Target, a ribosomal subunit interface protein from Bacteriovoracales: MKCTITFRNLDHTEALDNKIKTKSEKLTKFLGPEATIKWVCWVEKKKQYAEAIVAHKSNSFIAKAESEDLYKTMDIVLDKISGQIEHAR

Starting binder, a nanobody (VHH) of 116 residues: EVQLVESGGGLVQAGGSLGLSCSASGLTVRYTLLGWYRQAPGKQREFVARIFDAEIIGYADTVKGRFTISRDNAKNTVYLQMNSLKPEDTAVYYCSSQDSYGERYWGQGTLVTVSS

The predicted pose of the binder on its target:
């Protein structure tokens, strides 16, 4: 799965990038290795936001969430995306 | 209220070119996943192209190299440039958007007819 990450107003590190890529691999069981995911992450008013755009062949999915913790926010986004994938089946 | 309005459809000879536009309201094109789909008579609607930004642009295999999706954020509009048109490209073309809540929106469509 190709994974790209954009941070609007956060520094990112190799450790953060690796964690995000590992979390994104949860979607491989639904879509296979040829899917792509793009994350856009930012902080606004002390909340951690993340949005994911997933593209696989003719299918695309998008979801956004926020919480106090970026990794928790990303888990929420991945759960929303998984639900969209299951409804499209 | 989200509204998507397609324009630019018409009759064109095989080998020709045609540009489609999709004007959006109730959403901001810059931050929205947008795409083009088409439906030929008697067939299911099929994916043509998608755009979110420079990193998320994709095409159906049947149109790669011939069609280009683009956007103009200032005009809140997404485009589909169709070159080297074939009779098989004849369809109603629909603009589509997906929001971050999982809702998908469709325009009313614009007819493209490619004659031999």
């Amino acid at each position: 799965m190709k994974c790209t990450i954009t941070f609007r107003n956060l520094d990112h590190t190799e450790a953060l990038d690796n964690k995000i890529k590992t979390k994104s691999e949860k979607l491989t069981k639904f879509l296979g290795p040829e899917a792509t995911i793009k994350w856009v992450c930012w902080v606004e008013k002390k909340k951690q936001y993340a949005e994911a755009i997933v593209a696989h062949k003719s299918n695309s999915f998008i979801a956004k969430a926020e919480s106090e913790d970026l990794y928790k926010t990303m888990d929420i986004v991945l759960d929303k995306i998984s639900g969209q994938i299951e409804h499209a089946r | 209220e989200v509204q998507l309005v397609e324009s630019g459809g018409g009759l064109v000879q095989a080998g020709g070119s045609l540009g489609l536009s999709c004007s959006a309201s109730g959403l901001t094109v810059r931050y929205t996943l947008l795409g083009w789909y088409r439906q030929a008579p008697g067939k299911q609607r099929e994916f043509v192209a998608r755009i979110f930004d420079a990193e998320i642009i994709g095409y159906a295999d049947t149109v790669k190299g011939r069609f280009t999706i683009s956007r103009d954020n200032a005009k809140n509009t997404v485009y589909l440039q169709m070159n080297s048109l074939k009779p098989e490209d004849t369809a109603v073309y629909y603009c589509s958007s997906q929001d971050s809540y999982g809702e998908r929106y469709w325009g009313q469509g614009t007819l493209v007819t490619v004659s031999s």

The site lay mostly on the target's β-strands, where the hydrophobic Ile53, Ala55 and Ile62 were accompanied by the charged Lys38, Glu51 and Lys64 and by a turn running from Lys57 toward Ser60. Residues are numbered sequentially along each chain, without an antibody numbering scheme. Every structure and every effect on binding described here was computed, and none was measured.

In the starting model, the binder's Leu33 in CDR1 and Phe52 and Ile56 in CDR2 covered the target's Ile53. Also in CDR2, Asp53 and Glu55 formed salt bridges with the target's Lys38, while Arg50 lay against Ala55 and hydrogen bonded to the backbone of Lys57. The framework residue Phe47 met the target's Ser58. From CDR3, Gln98 engaged the target's Ser60 and Ile62, and Ser100 reached Glu51 and Lys64. This design was the initial baseline, and each round mutated the binder that held that role at the time.

Round 1 changed Arg50 to His, and the modelled interface deteriorated sharply. Arginine had stretched along the target's Ala55 to donate a hydrogen bond to the Lys57 backbone. With histidine, the nanobody could not be placed reliably. The shorter, mostly neutral side chain probably could not bridge the same distance.

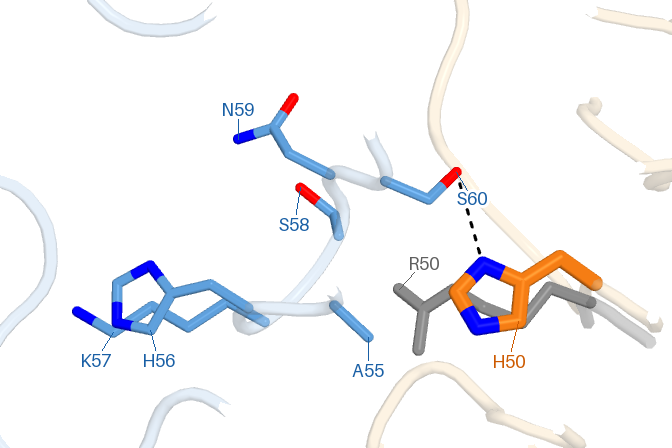
Arg50 to His near the target's Ala55, Lys57 and Ser60, with the old side chain in gray, the new one in orange and target residues in blue. In every panel, a dashed line is a polar contact in that particular model; only those that persist from model to model count as bonds in the text.

Round 2 combined Phe52 to Trp, Glu55 to Asp and Ser100 to Met. The modelled interface was much poorer. The original residues had contacted the target's Ile53, Lys38, and Glu51 and Lys64, respectively, but the variant gave no dependable complex to compare. The larger tryptophan or methionine may have crowded the surface, although no single mutation could be blamed.

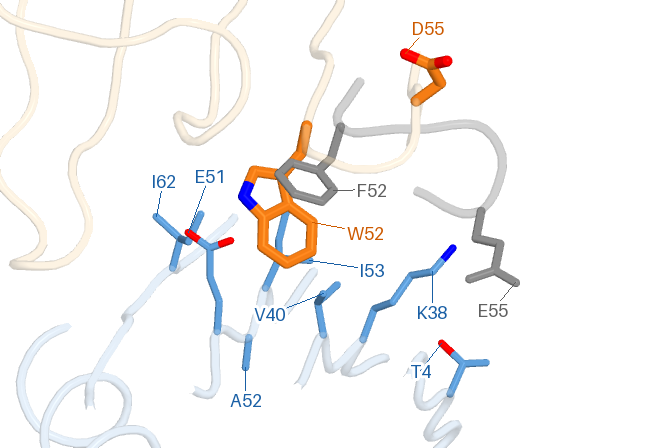
Phe52 to Trp and Glu55 to Asp, shown with the target's Lys38, Val40 and Ile53.

Round 3 brought Glu55 to Asp, Asp99 to Asn and Ser100 to Gly, and the modelled interface improved. Asp55 kept the salt bridge to the target's Lys38 and now also rested against that residue. Asn99, like the aspartate before it, only grazed Ile62. Gly100 gave up serine's hydrogen bond to Glu51 and made a backbone-to-backbone hydrogen bond with Lys64, the kind that joins neighboring strands.

Elsewhere, the binder's Arg50 gained a hydrogen bond to the target's Ser60, while Gln98 lost its bond to that side chain and kept the one to the backbone. The round could not divide the credit, but all three mutations entered the baseline. Since aspartate was acceptable at position 55 here, it seemed an unlikely sole cause of the result in round 2.

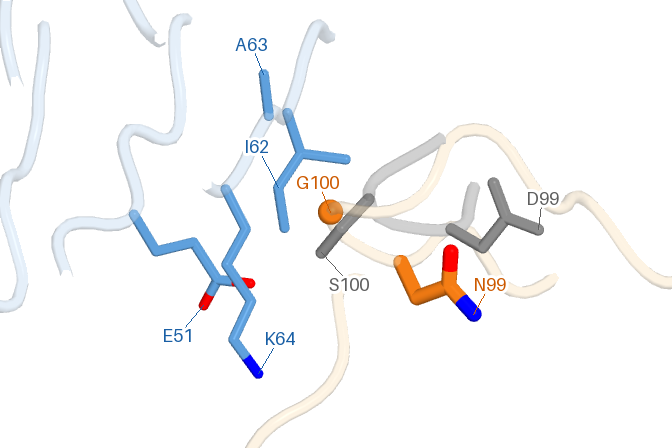
Ser100 to Gly and Asp99 to Asn beside the target's Glu51, Ile62, Ala63 and Lys64.

In round 4, Thr28 to Asp improved the modelled interface. Neither residue at this CDR1 position touched the target consistently, so direct contacts did not explain the gain. The binder's Leu33 picked up the target's Ser60 and Asp55 picked up Thr4, while Phe52 lost touch with Lys38. A small shift of the loop or the whole binder may have been responsible. Asp28 was carried forward.

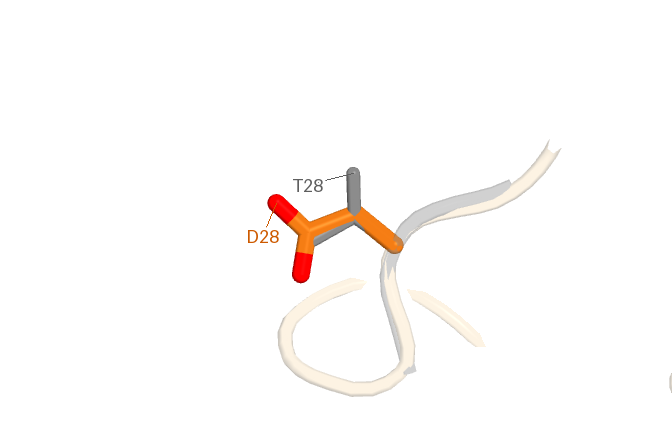
Thr28 to Asp, with no target residue near enough to be drawn.

Round 5 reverted Gly100 to Ser, and the modelled interface deteriorated. Serine leaned on the target's Ala63 and Lys64, but the backbone hydrogen bond disappeared. The binder's Gln98 regained its bond to the Ser60 side chain, Arg50 lost its own, and Leu33 came away from Ser60 and Ile62. This isolated a benefit of glycine, which presumably lets the two backbones approach closely because it has no side chain. Gly100 stayed.

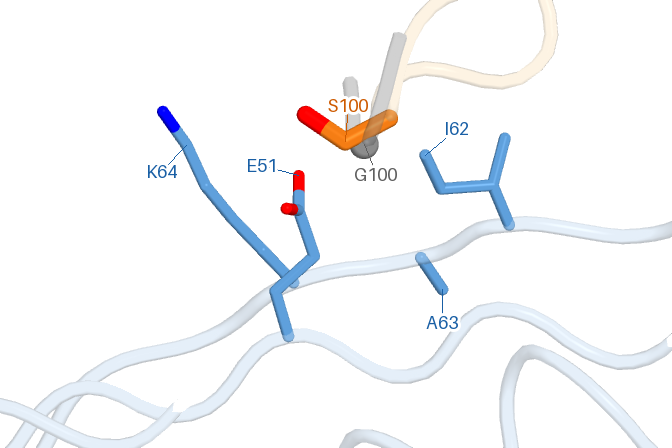
Gly100 to Ser alongside the target's Glu51, Ala63 and Lys64.

Leu33 to Tyr, Asp55 to Asn and Gly100 to Asp made up round 6, in which the modelled interface worsened greatly. No trustworthy arrangement of the two proteins emerged. Tyrosine added bulk where leucine had fitted against the target's Ile53, Ser60 and Ile62. Asparagine removed a charge paired with Lys38, and aspartate put a negative side chain near Glu51. Any of these could have contributed.

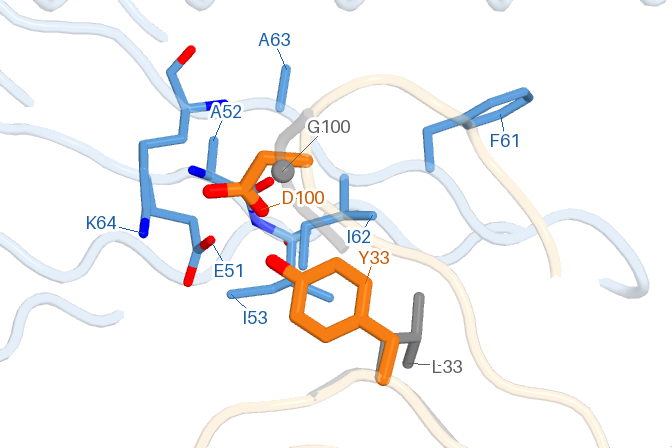
Leu33 to Tyr and Gly100 to Asp, overlaid on the earlier design's pose near the target's Glu51, Ile53, Ile62 and Lys64.

Round 7 introduced Ile56 to Met, Asn99 to Ile and Gly100 to Ala. A large deterioration of the modelled interface followed. Met56 kept the target's Lys38 and Ile53 but lost Thr36, and Ile99 still only skimmed Ile62. Ala100 behaved much as serine had, touching Ala63 and Lys64 without the backbone hydrogen bond, and the same Leu33 and Arg50 contacts went missing. That resemblance suggested even a methyl group was intrusive, though the other mutations may have added to the loss.

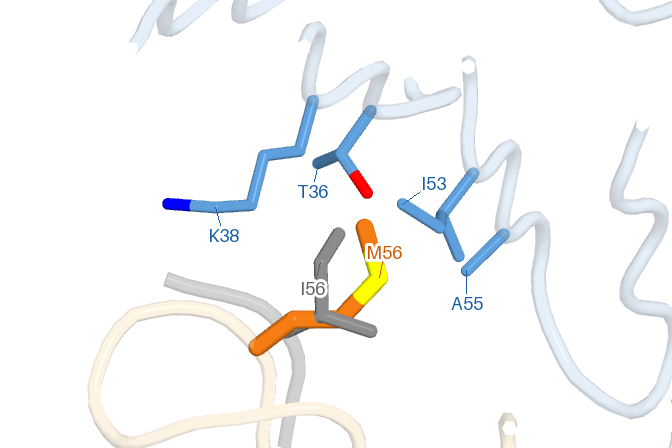
Ile56 to Met among the target's Thr36, Lys38, Ile53 and Ala55.

Round 8 changed Asn99 to Leu alone, and the modelled interface deteriorated severely. The binder's placement became uncertain, which asparagine's marginal contact with the target's Ile62 did not explain. Aspartate and asparagine had both been compatible with a defined complex, so a small polar residue here may help shape CDR3. This also cast suspicion on Ile99 in the preceding round.

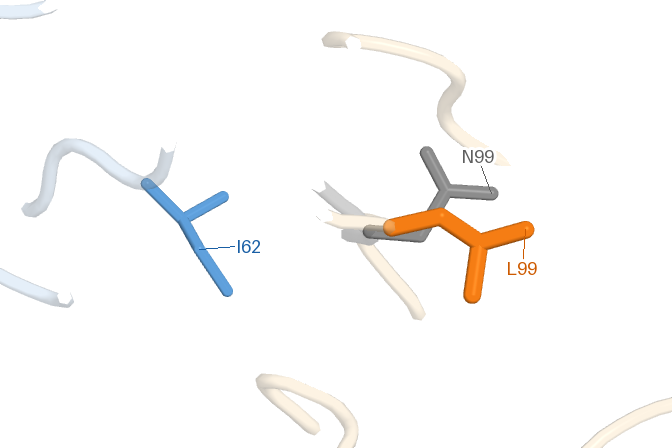
Asn99 to Leu next to the target's Ile62.

With Ile56 to Val in round 9, the modelled interface was essentially unchanged. Valine, shorter by one carbon, retained contact with the target's Lys38 but no longer reached Thr36 or Ile53. Those contacts apparently mattered little, perhaps because the binder's Leu33 and Phe52 also covered Ile53. The baseline kept isoleucine.

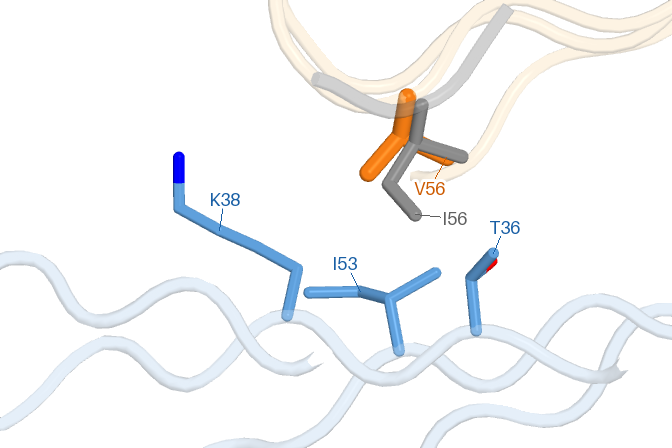
Ile56 to Val with the target's Thr36, Lys38 and Ile53.

Round 10 joined Leu33 to Gly, Arg50 to Asn and Asp55 to Tyr, leaving the modelled interface far weaker. There was no reliable complex to inspect. Glycine removed a side chain from the hydrophobic patch, and tyrosine could not form a salt bridge with the target's Lys38. Asparagine was probably too short to replace Arg50, which in this baseline bonded to Ser60 and to the backbones of Lys57 and Asn59. The individual costs could not be separated.

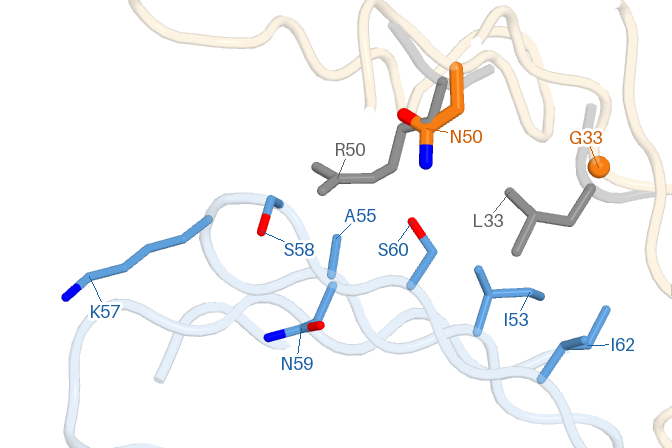
Arg50 to Asn and Leu33 to Gly, superimposed on the earlier design's pose by the target's Ile53, Lys57, Asn59, Ser60 and Ile62.

In round 11, Arg50 to Pro caused a steep deterioration of the modelled interface. Again the binder found no convincing position. Proline cannot donate the hydrogen bonds that arginine supplied to the target's turn, and it may also distort the binder's own strand. Together with histidine in round 1, it pointed to a need for arginine's reach and donor groups.

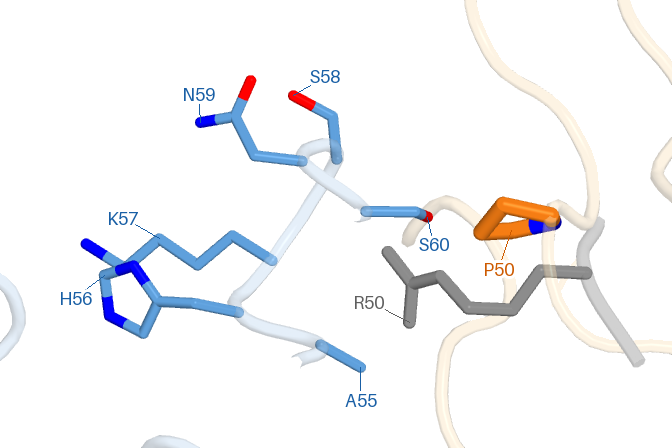
Arg50 to Pro, placed on the earlier design's pose beside the target's Ala55 and Lys57 through Ser60.

Round 12 exchanged Leu33 for Met, and the modelled interface deteriorated. Methionine still met the target's Ile53 and Ser60 but missed Ile62. The binder's Asp55 also lost its close fit against Thr4 and Lys38, while keeping the salt bridge. Hydrophobicity alone seemed insufficient, and leucine's branched shape may better span the two target isoleucines.

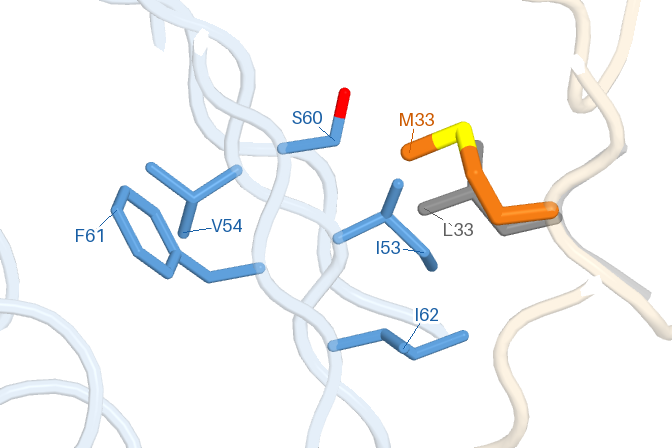
Leu33 to Met facing the target's Ile53, Ser60 and Ile62.

Round 13 made Tyr31 to His, Phe52 to Met and Gln98 to Tyr. The modelled interface fared much worse. In the baseline, Tyr31 lay against the target's Arg8, Phe52 covered Ile53, and Gln98 bonded to the Ser60 backbone. The variant's binding geometry was too uncertain to show which of these survived, and none of the three mutations was tested alone.

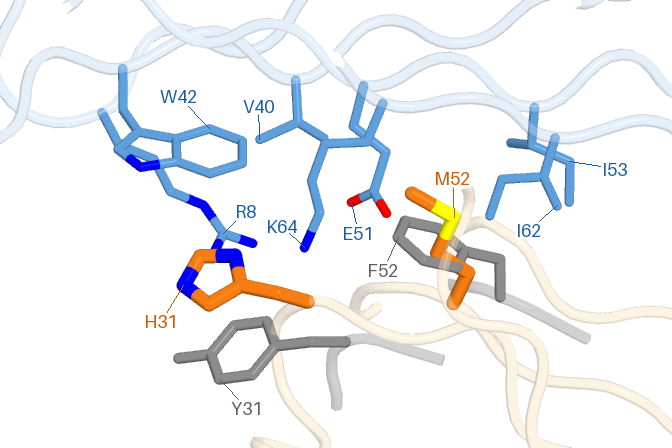
Phe52 to Met and Tyr31 to His, shown with the target's Arg8, Val40, Trp42 and Ile53.

Tyr31 to Ile, Leu33 to Phe and Gly100 to Arg were combined in round 14, and the modelled interface deteriorated heavily. No credible complex formed in the prediction. Isoleucine removed the ring that had met the target's Arg8, phenylalanine enlarged the residue over Ile53 and Ile62, and arginine put a long positive side chain beside Lys64. Crowding or repulsion was plausible, but the cause remained unresolved.

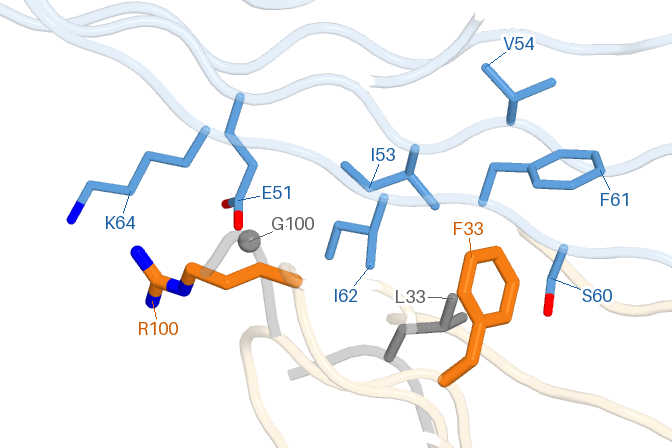
Leu33 to Phe and Gly100 to Arg near the target's Glu51, Ile53, Ile62 and Lys64.

Round 15 took Gly100 to Tyr, and the modelled interface declined markedly. Tyrosine made extensive contact, lying across the target's Ile62, Ala63 and Lys64 and hydrogen bonding to Glu51 and, through its backbone, to Gln84. Yet the backbone pairing with Lys64 was gone. The binder's Arg50 also lost its bonds to Asn59 and Ser60, and Tyr31 left Arg8. The new local contacts apparently came at the expense of the binder's overall seating.

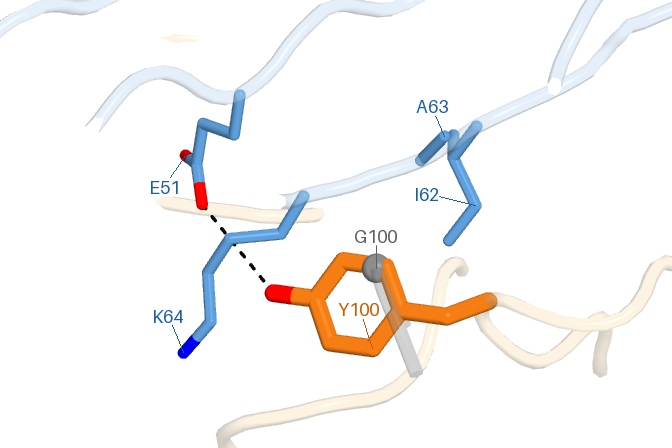
Gly100 to Tyr with the target's Glu51, Ile62, Ala63 and Lys64.

Round 16 combined Arg50 to His, Asp53 to Tyr and Tyr101 to Trp. The modelled interface deteriorated drastically, with no well-defined complex. His50 had already been damaging alone. In addition, tyrosine at binder position 53 removed a charge paired with the target's Lys38, and tryptophan lacked the hydroxyl of Tyr101, a residue that had rested against and hydrogen bonded to Lys64. The separate effects of these two changes stayed unknown.

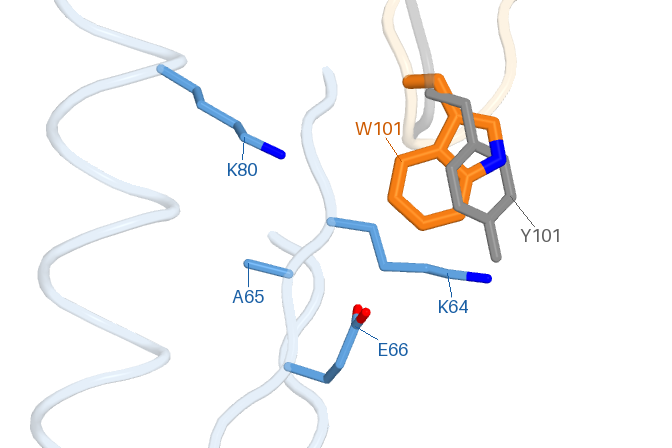
Tyr101 to Trp, overlaid on the earlier design's pose near the target's Lys64, Glu66 and Lys80.

The best design overall was the baseline set in round 4, carrying Thr28 to Asp, Glu55 to Asp, Asp99 to Asn and Ser100 to Gly. Its modelled interface was confidently predicted and far better than the starting one.

Final binder: EVQLVESGGGLVQAGGSLGLSCSASGLDVRYTLLGWYRQAPGKQREFVARIFDADIIGYADTVKGRFTISRDNAKNTVYLQMNSLKPEDTAVYYCSSQNGYGERYWGQGTLVTVSS

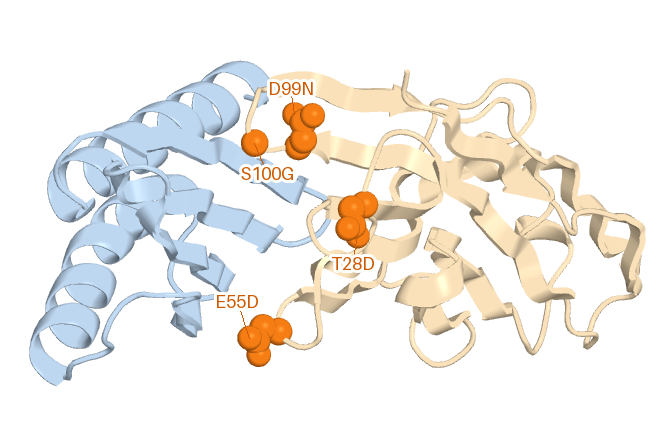
The whole final complex, with the target in pale blue, the binder in pale orange and side chains that differ from the start as orange spheres.

Against this target, the predictions favor a binder that grips the Lys57 to Ser60 turn and brings its own backbone up to Lys64. The clearest preferences are arginine at binder position 50, for its long reach and hydrogen bond donors, and glycine at 100, where even serine is costly. Leucine at 33 suits the target's Ile53 and Ile62 better than methionine, while position 56 accepts isoleucine or valine. A small polar residue at 99 and aspartate at 28 are also favored, for reasons the direct contacts do not reveal.

The favored model also sets the binder's Asp53 and Asp55 against the target's Lys38, Phe52 against Ile53, Tyr31 against Arg8, Phe47 against Ser58, Gln98 against Ser60 and Tyr101 against Lys64. These are sensible to keep, though none was tested in isolation. The predictions argue against replacing Arg50, making position 99 hydrophobic, or adding a side chain at 100, even one that makes new contacts of its own.